The target is a DUF5610 domain-containing protein from Pseudomonadota.

Target sequence: MGSSQVAARGILGIVRDIQQLGPEQMLRQLNLGNLAGQPAADVFVALMEFICPPGGAVDEGIARQAMVETIADMADAGVGSFDTLTREQLNDVFLDFIVHSIEGRVMADMGGRGITLPNDVAAVEHMQDQLHDFVSGATRGQLAGRLDGVANLSDRDIEVKVNQIYETAFDLIAAAGEEAE

Starting binder sequence: SRKARLKVEAKANIYRVERGDPAYWDEIESFLKEEVGIKEVKGYDIKNPEDRKKLEDLIKDFVEKKLN

The predicted pose of the binder on its target:
Amino acid sequence: MGSSQVAARGILGIVRDIQQLGPEQMLRQLNLGNLAGQPAADVFVALMEFICPPGGAVDEGIARQAMVETIADMADAGVGSFDTLTREQLNDVFLDFIVHSIEGRVMADMGGRGITLPNDVAAVEHMQDQLHDFVSGATRGQLAGRLDGVANLSDRDIEVKVNQIYETAFDLIAAAGEEAE
Amino acid sequence: SRKARLKVEAKANIYRVERGDPAYWDEIESFLKEEVGIKEVKGYDIKNPEDRKKLEDLIKDFVEKKLN
């Protein structure tokens, strides 16, 4: 989870800076002042380069894909201007990124360990839905209440909770794959 | 959604093209080949502003015609 952990800290830093400086001043600190007032999804595309640096390693790819999925979720939900993001919406960006990161790691590690996925598309989609439901529920259940003050959530707490959710999700999906024909 | 994901990837690659940073060329090339369907990308030089504009236009056209 290394690059995903770095990216998660980057998102928390952005949330904190928005709260302390406001969105326009935070963007100016990154030389992105020209993005003030733009849609949140577009601003996060630009921020992705600071959150998810380039690299070919599996961990780096997982973090980038998780950020892409998070931004896509913002766009699908019709999240408006970056300047009008609420604390609740910013917390949801962080949680959604964690969810996508865990899901991506589980799927990559199952492939790396040679765990057999079901043969048909519908069974695979069902497993992915089960994975998403568990990871989303667990992540939000364990972390959402701690985001009331963003500074209350340490890097170590994130790492411990994320690893616990990952191990449980991996075991759930591995067991489902063995039971499916 | 897949369309939303591809729009995000397209916008990200437009930013990478605009910056002209060779460190991102592998990501740009992969997107152009796999999603946009451009088979011959070796003729483009990311350091050349005219080539950056051509690449941006290819990606913008893909978004307009395939994703909107």

All structures and binding outcomes described here are computed, and none has been measured.

## Variant 1: R5F and V8L

In the prediction, R5F with V8L appears to impair binding severely. In the starting design, our first template, the binder's first helix places R5 against target V68 and in a salt bridge with E69, while V8 meets target V68, I71 and A72. Phenylalanine cannot keep the salt bridge, and leucine may crowd that hydrophobic patch. The variant has no reliable modelled placement, so neither explanation can be checked.

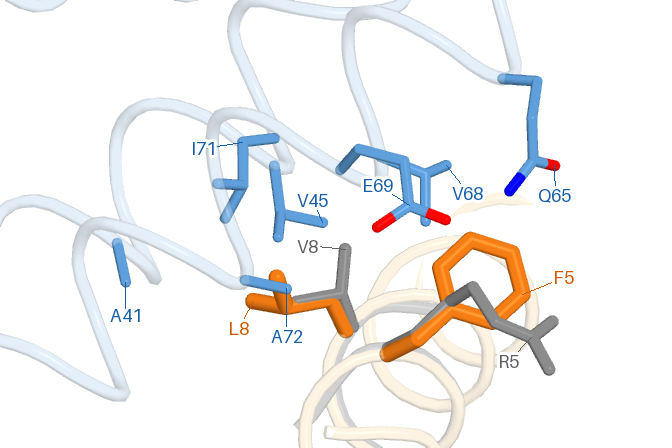
R5F and V8L laid onto the earlier design's pose near target V68, E69, I71 and A72, with old side chains gray, new ones orange and target residues blue. These views use one predicted model apiece and draw its polar contacts as dashes; a bond that most other predictions lack is treated as absent in the text.

## Variant 2: V8A and A23M

With V8A and A23M, the predicted association seems to deteriorate. Alanine at binder position 8 keeps target I71 but no longer reaches V68 or A72. On the second helix, M23 rests against target loop residue P54, which A23 only grazes. The lost hydrophobic contact at position 8 plausibly outweighs that gain, though the pair does not separate the two effects.

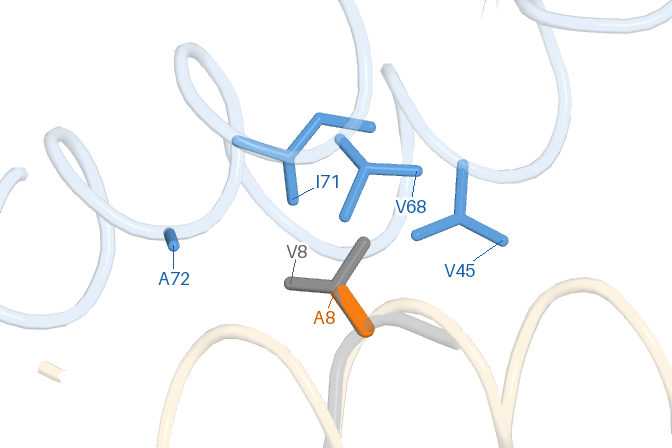
V8A beside target V45, V68, I71 and A72.

## Variant 3: A12G and R16K

I'd call A12G with R16K a loser for predicted binding. Binder A12 lightly brushes target V45 and M48, whereas glycine retains only the marginal V45 contact and tends to destabilize a helix. Binder R16 forms a salt bridge with target E49, despite lying near the like-charged R64. K16 keeps the charge but loses the bridge. Either substitution could account for the decline.

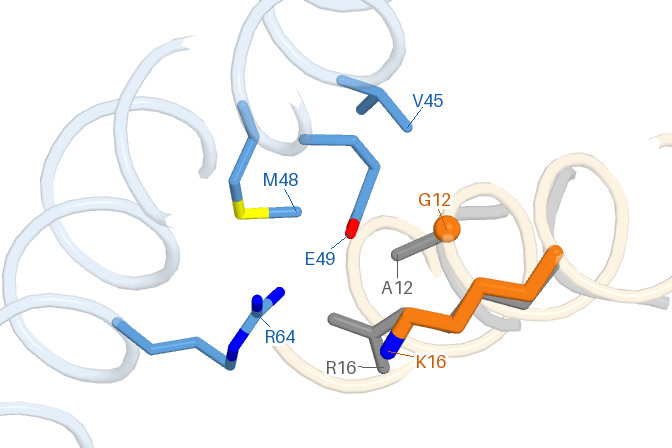
R16K and A12G near target V45, M48, E49 and R64.

## Variant 4: A4K and Y24F

Grafting A4K and Y24F onto the template greatly loosens its predicted grip. Binder A4 sits against target A72, where a long, charged lysine may fit poorly. Binder Y24 lies against target E49 and P54 and hydrogen-bonds to E49 through the hydroxyl that phenylalanine lacks. No trustworthy complex emerges to show which change matters.

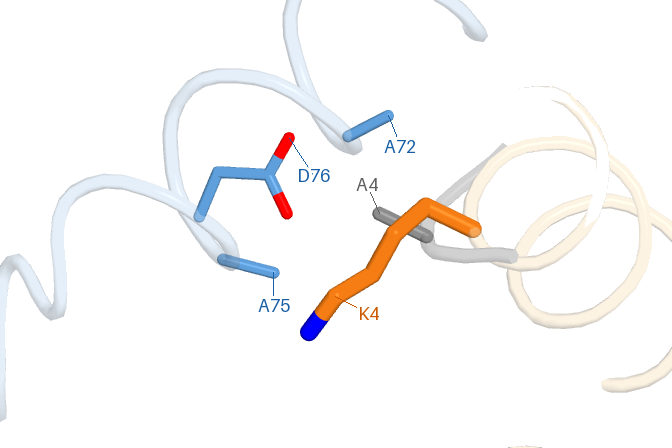
A4K beside target A72, A75 and D76.

## Variant 5: A23K and E27K

A23K with E27K appears to have little effect on computed binding. Binder K23 finds no stable partner, and the charge reversal at position 27 trades a salt bridge with target R64 for a glancing contact with P54. Binder Y24 also loses its hold on target E49. However, binder E9 now pairs with R64, which may compensate. The template stays as it is.

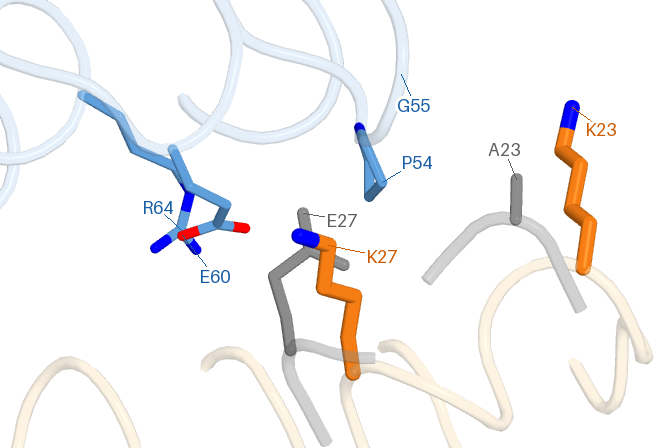
E27K and A23K near target P54, G55, E60 and R64.

## Variant 6: E9F

With E9F, the modelled association seems to deteriorate sharply. Binder E9 lies against target V68, so a hydrophobic replacement looks reasonable, yet the variant cannot be placed with confidence. The ring may be too bulky, or the site may favor an acid within reach of target R64. This single substitution shows that a nonpolar neighbor is not enough to justify an aromatic residue.

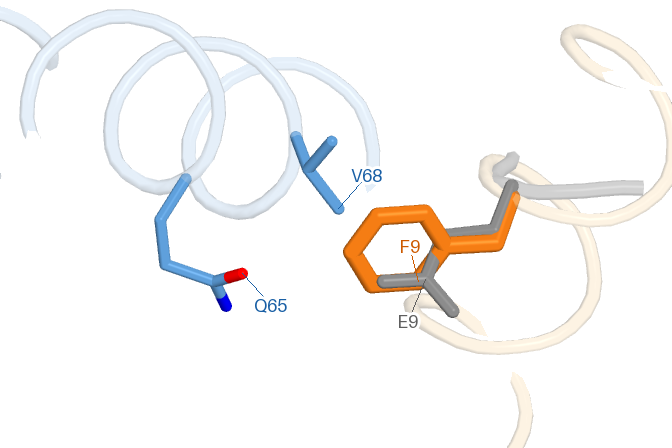
E9F beside target Q65 and V68.

## Variant 7: S1N and V8W

I'd call S1N with V8W a heavy loser for predicted binding. Binder S1, ahead of the first helix, hydrogen-bonds to target D76 through both backbone and side chain, an arrangement asparagine might disturb. Tryptophan is far larger than the valine that fits against target V68, I71 and A72. Crowding is a reasonable suspicion, but there is no dependable pose and neither substitution is tested alone.

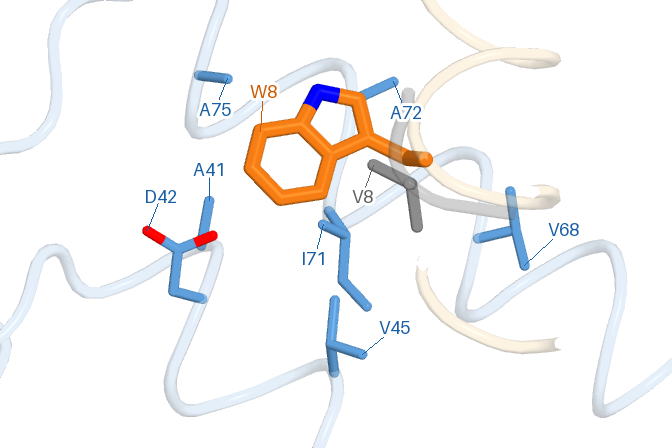
V8W among target V45, V68, I71, A72 and A75.

## Variant 8: A4N and R16E

Grafting A4N and R16E onto the template improves its predicted grip. Binder position 4 exchanges its contact with target A72 for one with A75, and the new amide hydrogen-bonds to D76. At position 16, glutamate gives up the salt bridge to target E49 but forms one with R64, turning a likely repulsion into an attraction.

Elsewhere, binder A23 settles against target P54, while binder R5 and E9 ease away from target V68 and binder Y24 loses its hydrogen bond to E49. Both substitutions make chemical sense, so the credit stays with the pair. This variant becomes the template.

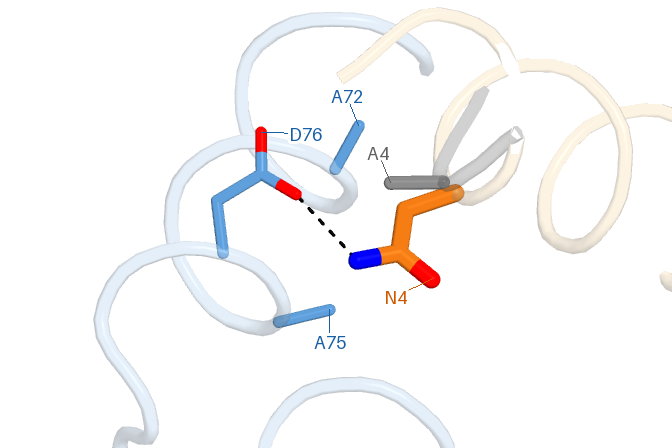
A4N beside target A72, A75 and D76.

## Variant 9: A23W

A23W appears to leave predicted binding about the same. The binder's tryptophan extends the contact from target P54 to G55 and G56. Binder Y24 gains a hydrogen bond to the backbone of target C52 and leans on R64, while binder E27 stops packing against R64. Covering more of this loop brings no evident net benefit, and A23 is retained.

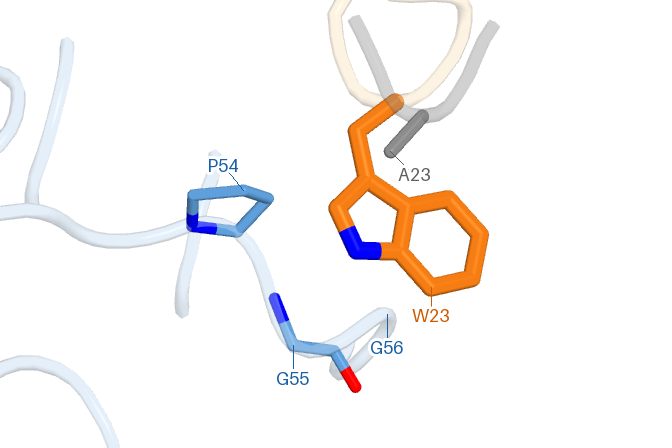
A23W beside target P54, G55 and G56.

## Variant 10: R5N and Y24K

With R5N and Y24K, the computed association seems to deteriorate badly. In this template, binder R5 only skims target Q65, V68, E69 and A72, and N5 still skims all but Q65. K24 meets target P54 as Y24 does, and binder N4 slips off target A75. These small shifts do not explain so large a drop. Losing the positive charge near target E69, or the aromatic ring at binder position 24, may contribute.

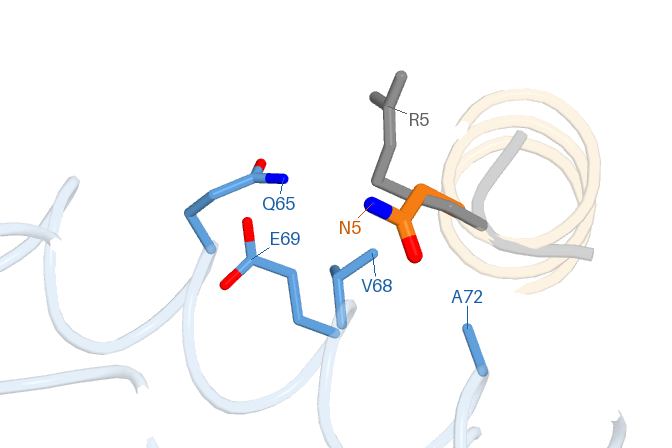
R5N near target Q65, V68, E69 and A72.

## Variant 11: N4E and E9L

I'd call N4E with E9L a loser for modelled binding. Binder E4 contacts target A72, A75 and D76, but replaces the hydrogen bond to D76 with a meeting of two negative charges. L9 makes firmer contact with target V68 than E9 does, and binder R5 comes to rest on target E69. The added packing apparently cannot offset the repulsion at position 4, the loss of the acid at position 9, or both.

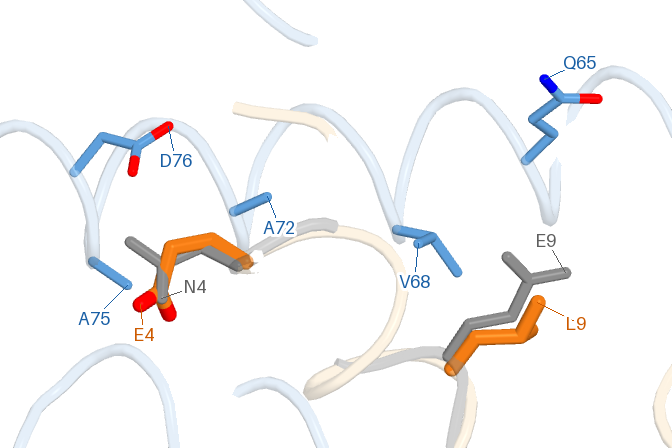
N4E and E9L near target Q65, V68, A72, A75 and D76.

## Variant 12: V8A and A12G

Grafting V8A and A12G onto the template loosens its predicted grip drastically. Binder A8 again keeps only target I71, giving up V68 and A72. Binder A12 now sits against target M48, and glycine leaves only faint contacts with V45, M48 and R64. Trimming side chains one helical turn apart probably hollows out the hydrophobic center of the interface, and glycine may also weaken the helix.

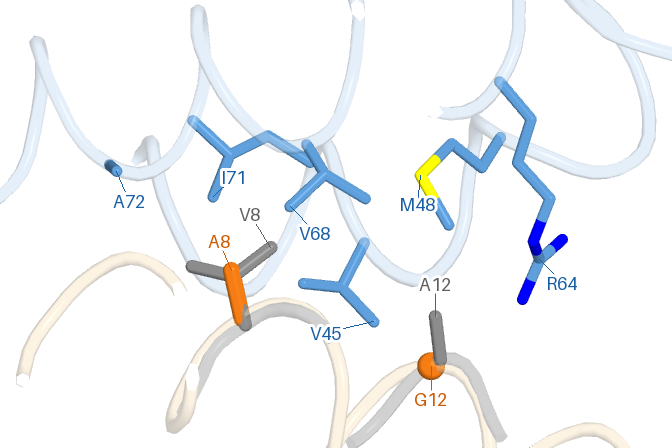
V8A and A12G near target V45, M48, V68, I71 and A72.

## Variant 13: E9D

E9D appears to improve predicted binding. The template's E9 has only fleeting contact with target Q65 and V68, whereas D9 forms a salt bridge with R64. Binder R5 also gains contact with target E69. The charge is unchanged, so the benefit probably comes from geometry: the shorter, less flexible side chain seems to present its carboxylate better to R64. D9 joins N4 and E16 in the new template.

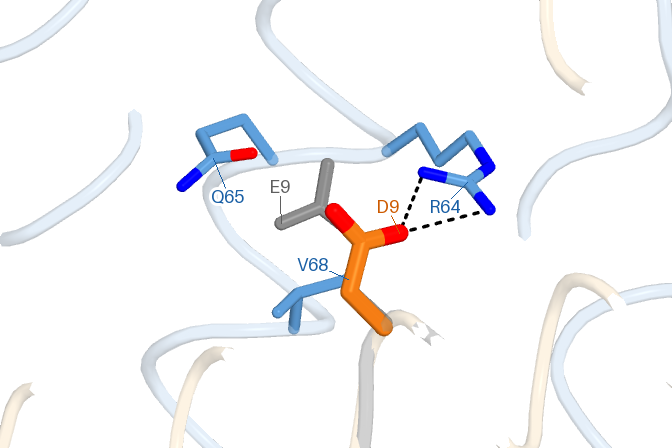
E9D beside target R64, Q65 and V68.

## Variant 14: R5E

With R5E, the predicted association seems to collapse. Binder R5 lies against target E69 and A72, and the variant yields no credible bound arrangement. Placing an acid beside E69 would be expected to cause repulsion. This isolated change implicates position 5 directly, and it fits the poor results of the pairs that put phenylalanine or asparagine there.

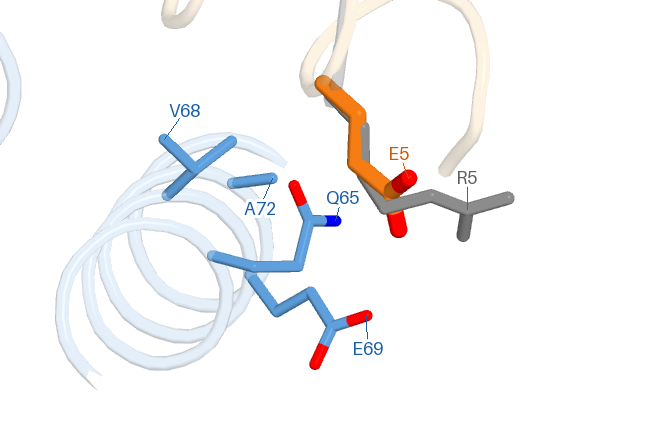
R5E near target Q65, V68, E69 and A72.

## Variant 15: A12K and A23S

I'd call A12K with A23S a loser for computed binding. Binder K12 keeps the contact with target M48 and adds V68, but brings a positive charge close to R64, and binder D9 loses its salt bridge to that arginine. S23 also holds target P54 more loosely than alanine does. Since position 23 has accepted larger changes, the disturbance around R64 is the likelier cause.

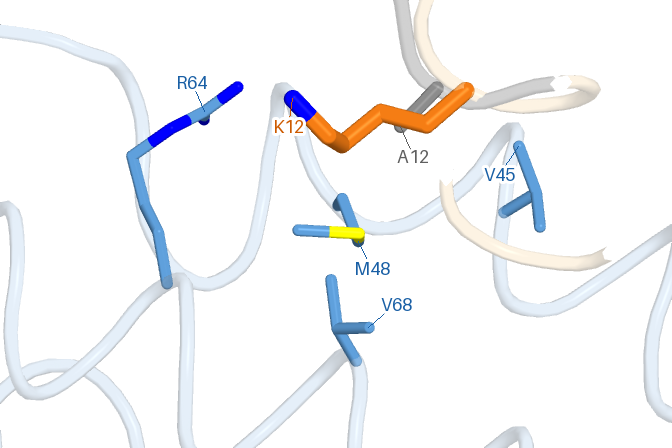
A12K among target V45, M48, R64 and V68.

## Variant 16: N4H and E16K

Grafting N4H and E16K onto the template severely loosens its modelled grip. Binder N4 fits against target A75 and D76 and hydrogen-bonds to D76, a geometry histidine may not reproduce. Binder K16 puts a positive charge where E16 pairs with target R64. Both changes threaten polar contacts, but the predicted placement is too uncertain to apportion the loss.

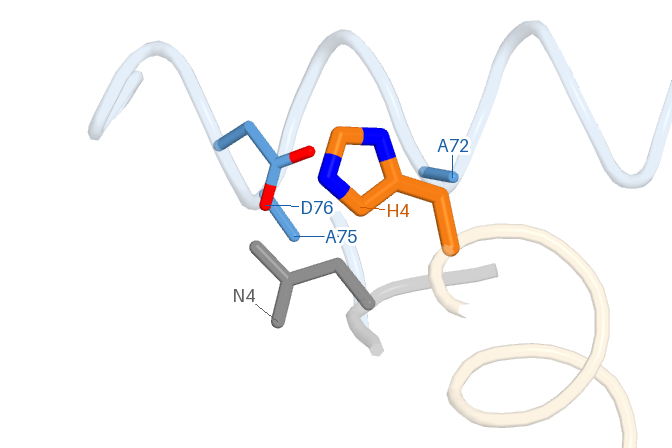
N4H beside target A72, A75 and D76.

## Variant 17: Y15I and Y24V

Y15I with Y24V appears to impair predicted binding greatly. Binder Y15 covers target V45 and A46, and binder Y24 rests on target P54. The shorter, beta-branched replacements probably cannot span these surfaces as the rings do. With no convincing pose for the variant, the contribution of each tyrosine remains unresolved.

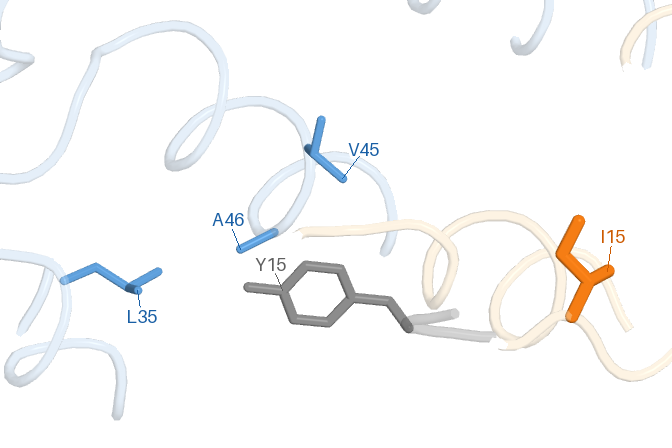
Y15I laid onto the earlier design's pose near target L35, V45 and A46.

## What the predictions favor

The best design is variant 13, carrying A4N, E9D and R16E. It is predicted to bind far better than the starting design, with a confidently modelled interface.

Final binder sequence: SRKNRLKVDAKANIYEVERGDPAYWDEIESFLKEEVGIKEVKGYDIKNPEDRKKLEDLIKDFVEKKLN

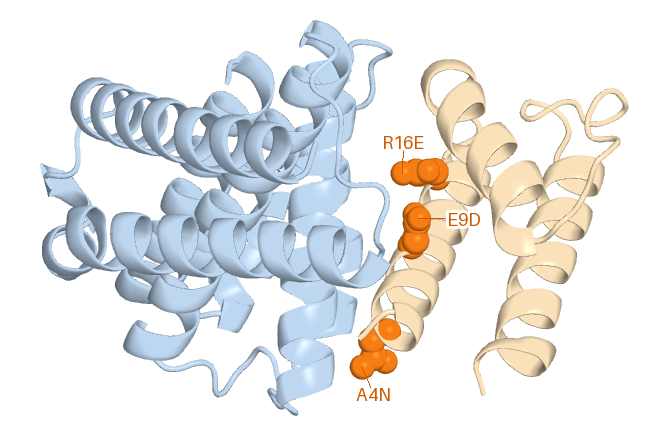
The final complex, with the target pale blue, the binder pale orange and the side chains that differ from the start shown as orange spheres.

The predictions favor a first helix with compact nonpolar residues at its center: binder V8 against target V68, I71 and A72, and binder A12 against M48. Every variant that shrinks or enlarges either residue fares worse, though always with a second substitution present. Binder Y15 over target V45 and A46, and Y24 on P54, are worth keeping on similarly paired evidence. Position 23 is more permissive, but extra bulk there brings no predicted gain.

Around that center, the modelled interface favors complementary polar groups. Target R64 pairs with binder D9, E16 and E27, with the most direct support for aspartate at position 9 and signs that E27 can be spared. Target D76 takes hydrogen bonds from binder S1 and N4. Binder R5 supplies a positive charge beside target E69, while binder K11 and R19 form salt bridges with target D42 and E49 respectively, although neither K11 nor R19 is varied.

The predictions argue against acids at binder positions 4 and 5, lysine at 12 or 16, glycine at 12, and large hydrophobic residues at 8 or 9. They favor well-placed charges and hydrogen bonds around a snug hydrophobic center over simply adding contact area.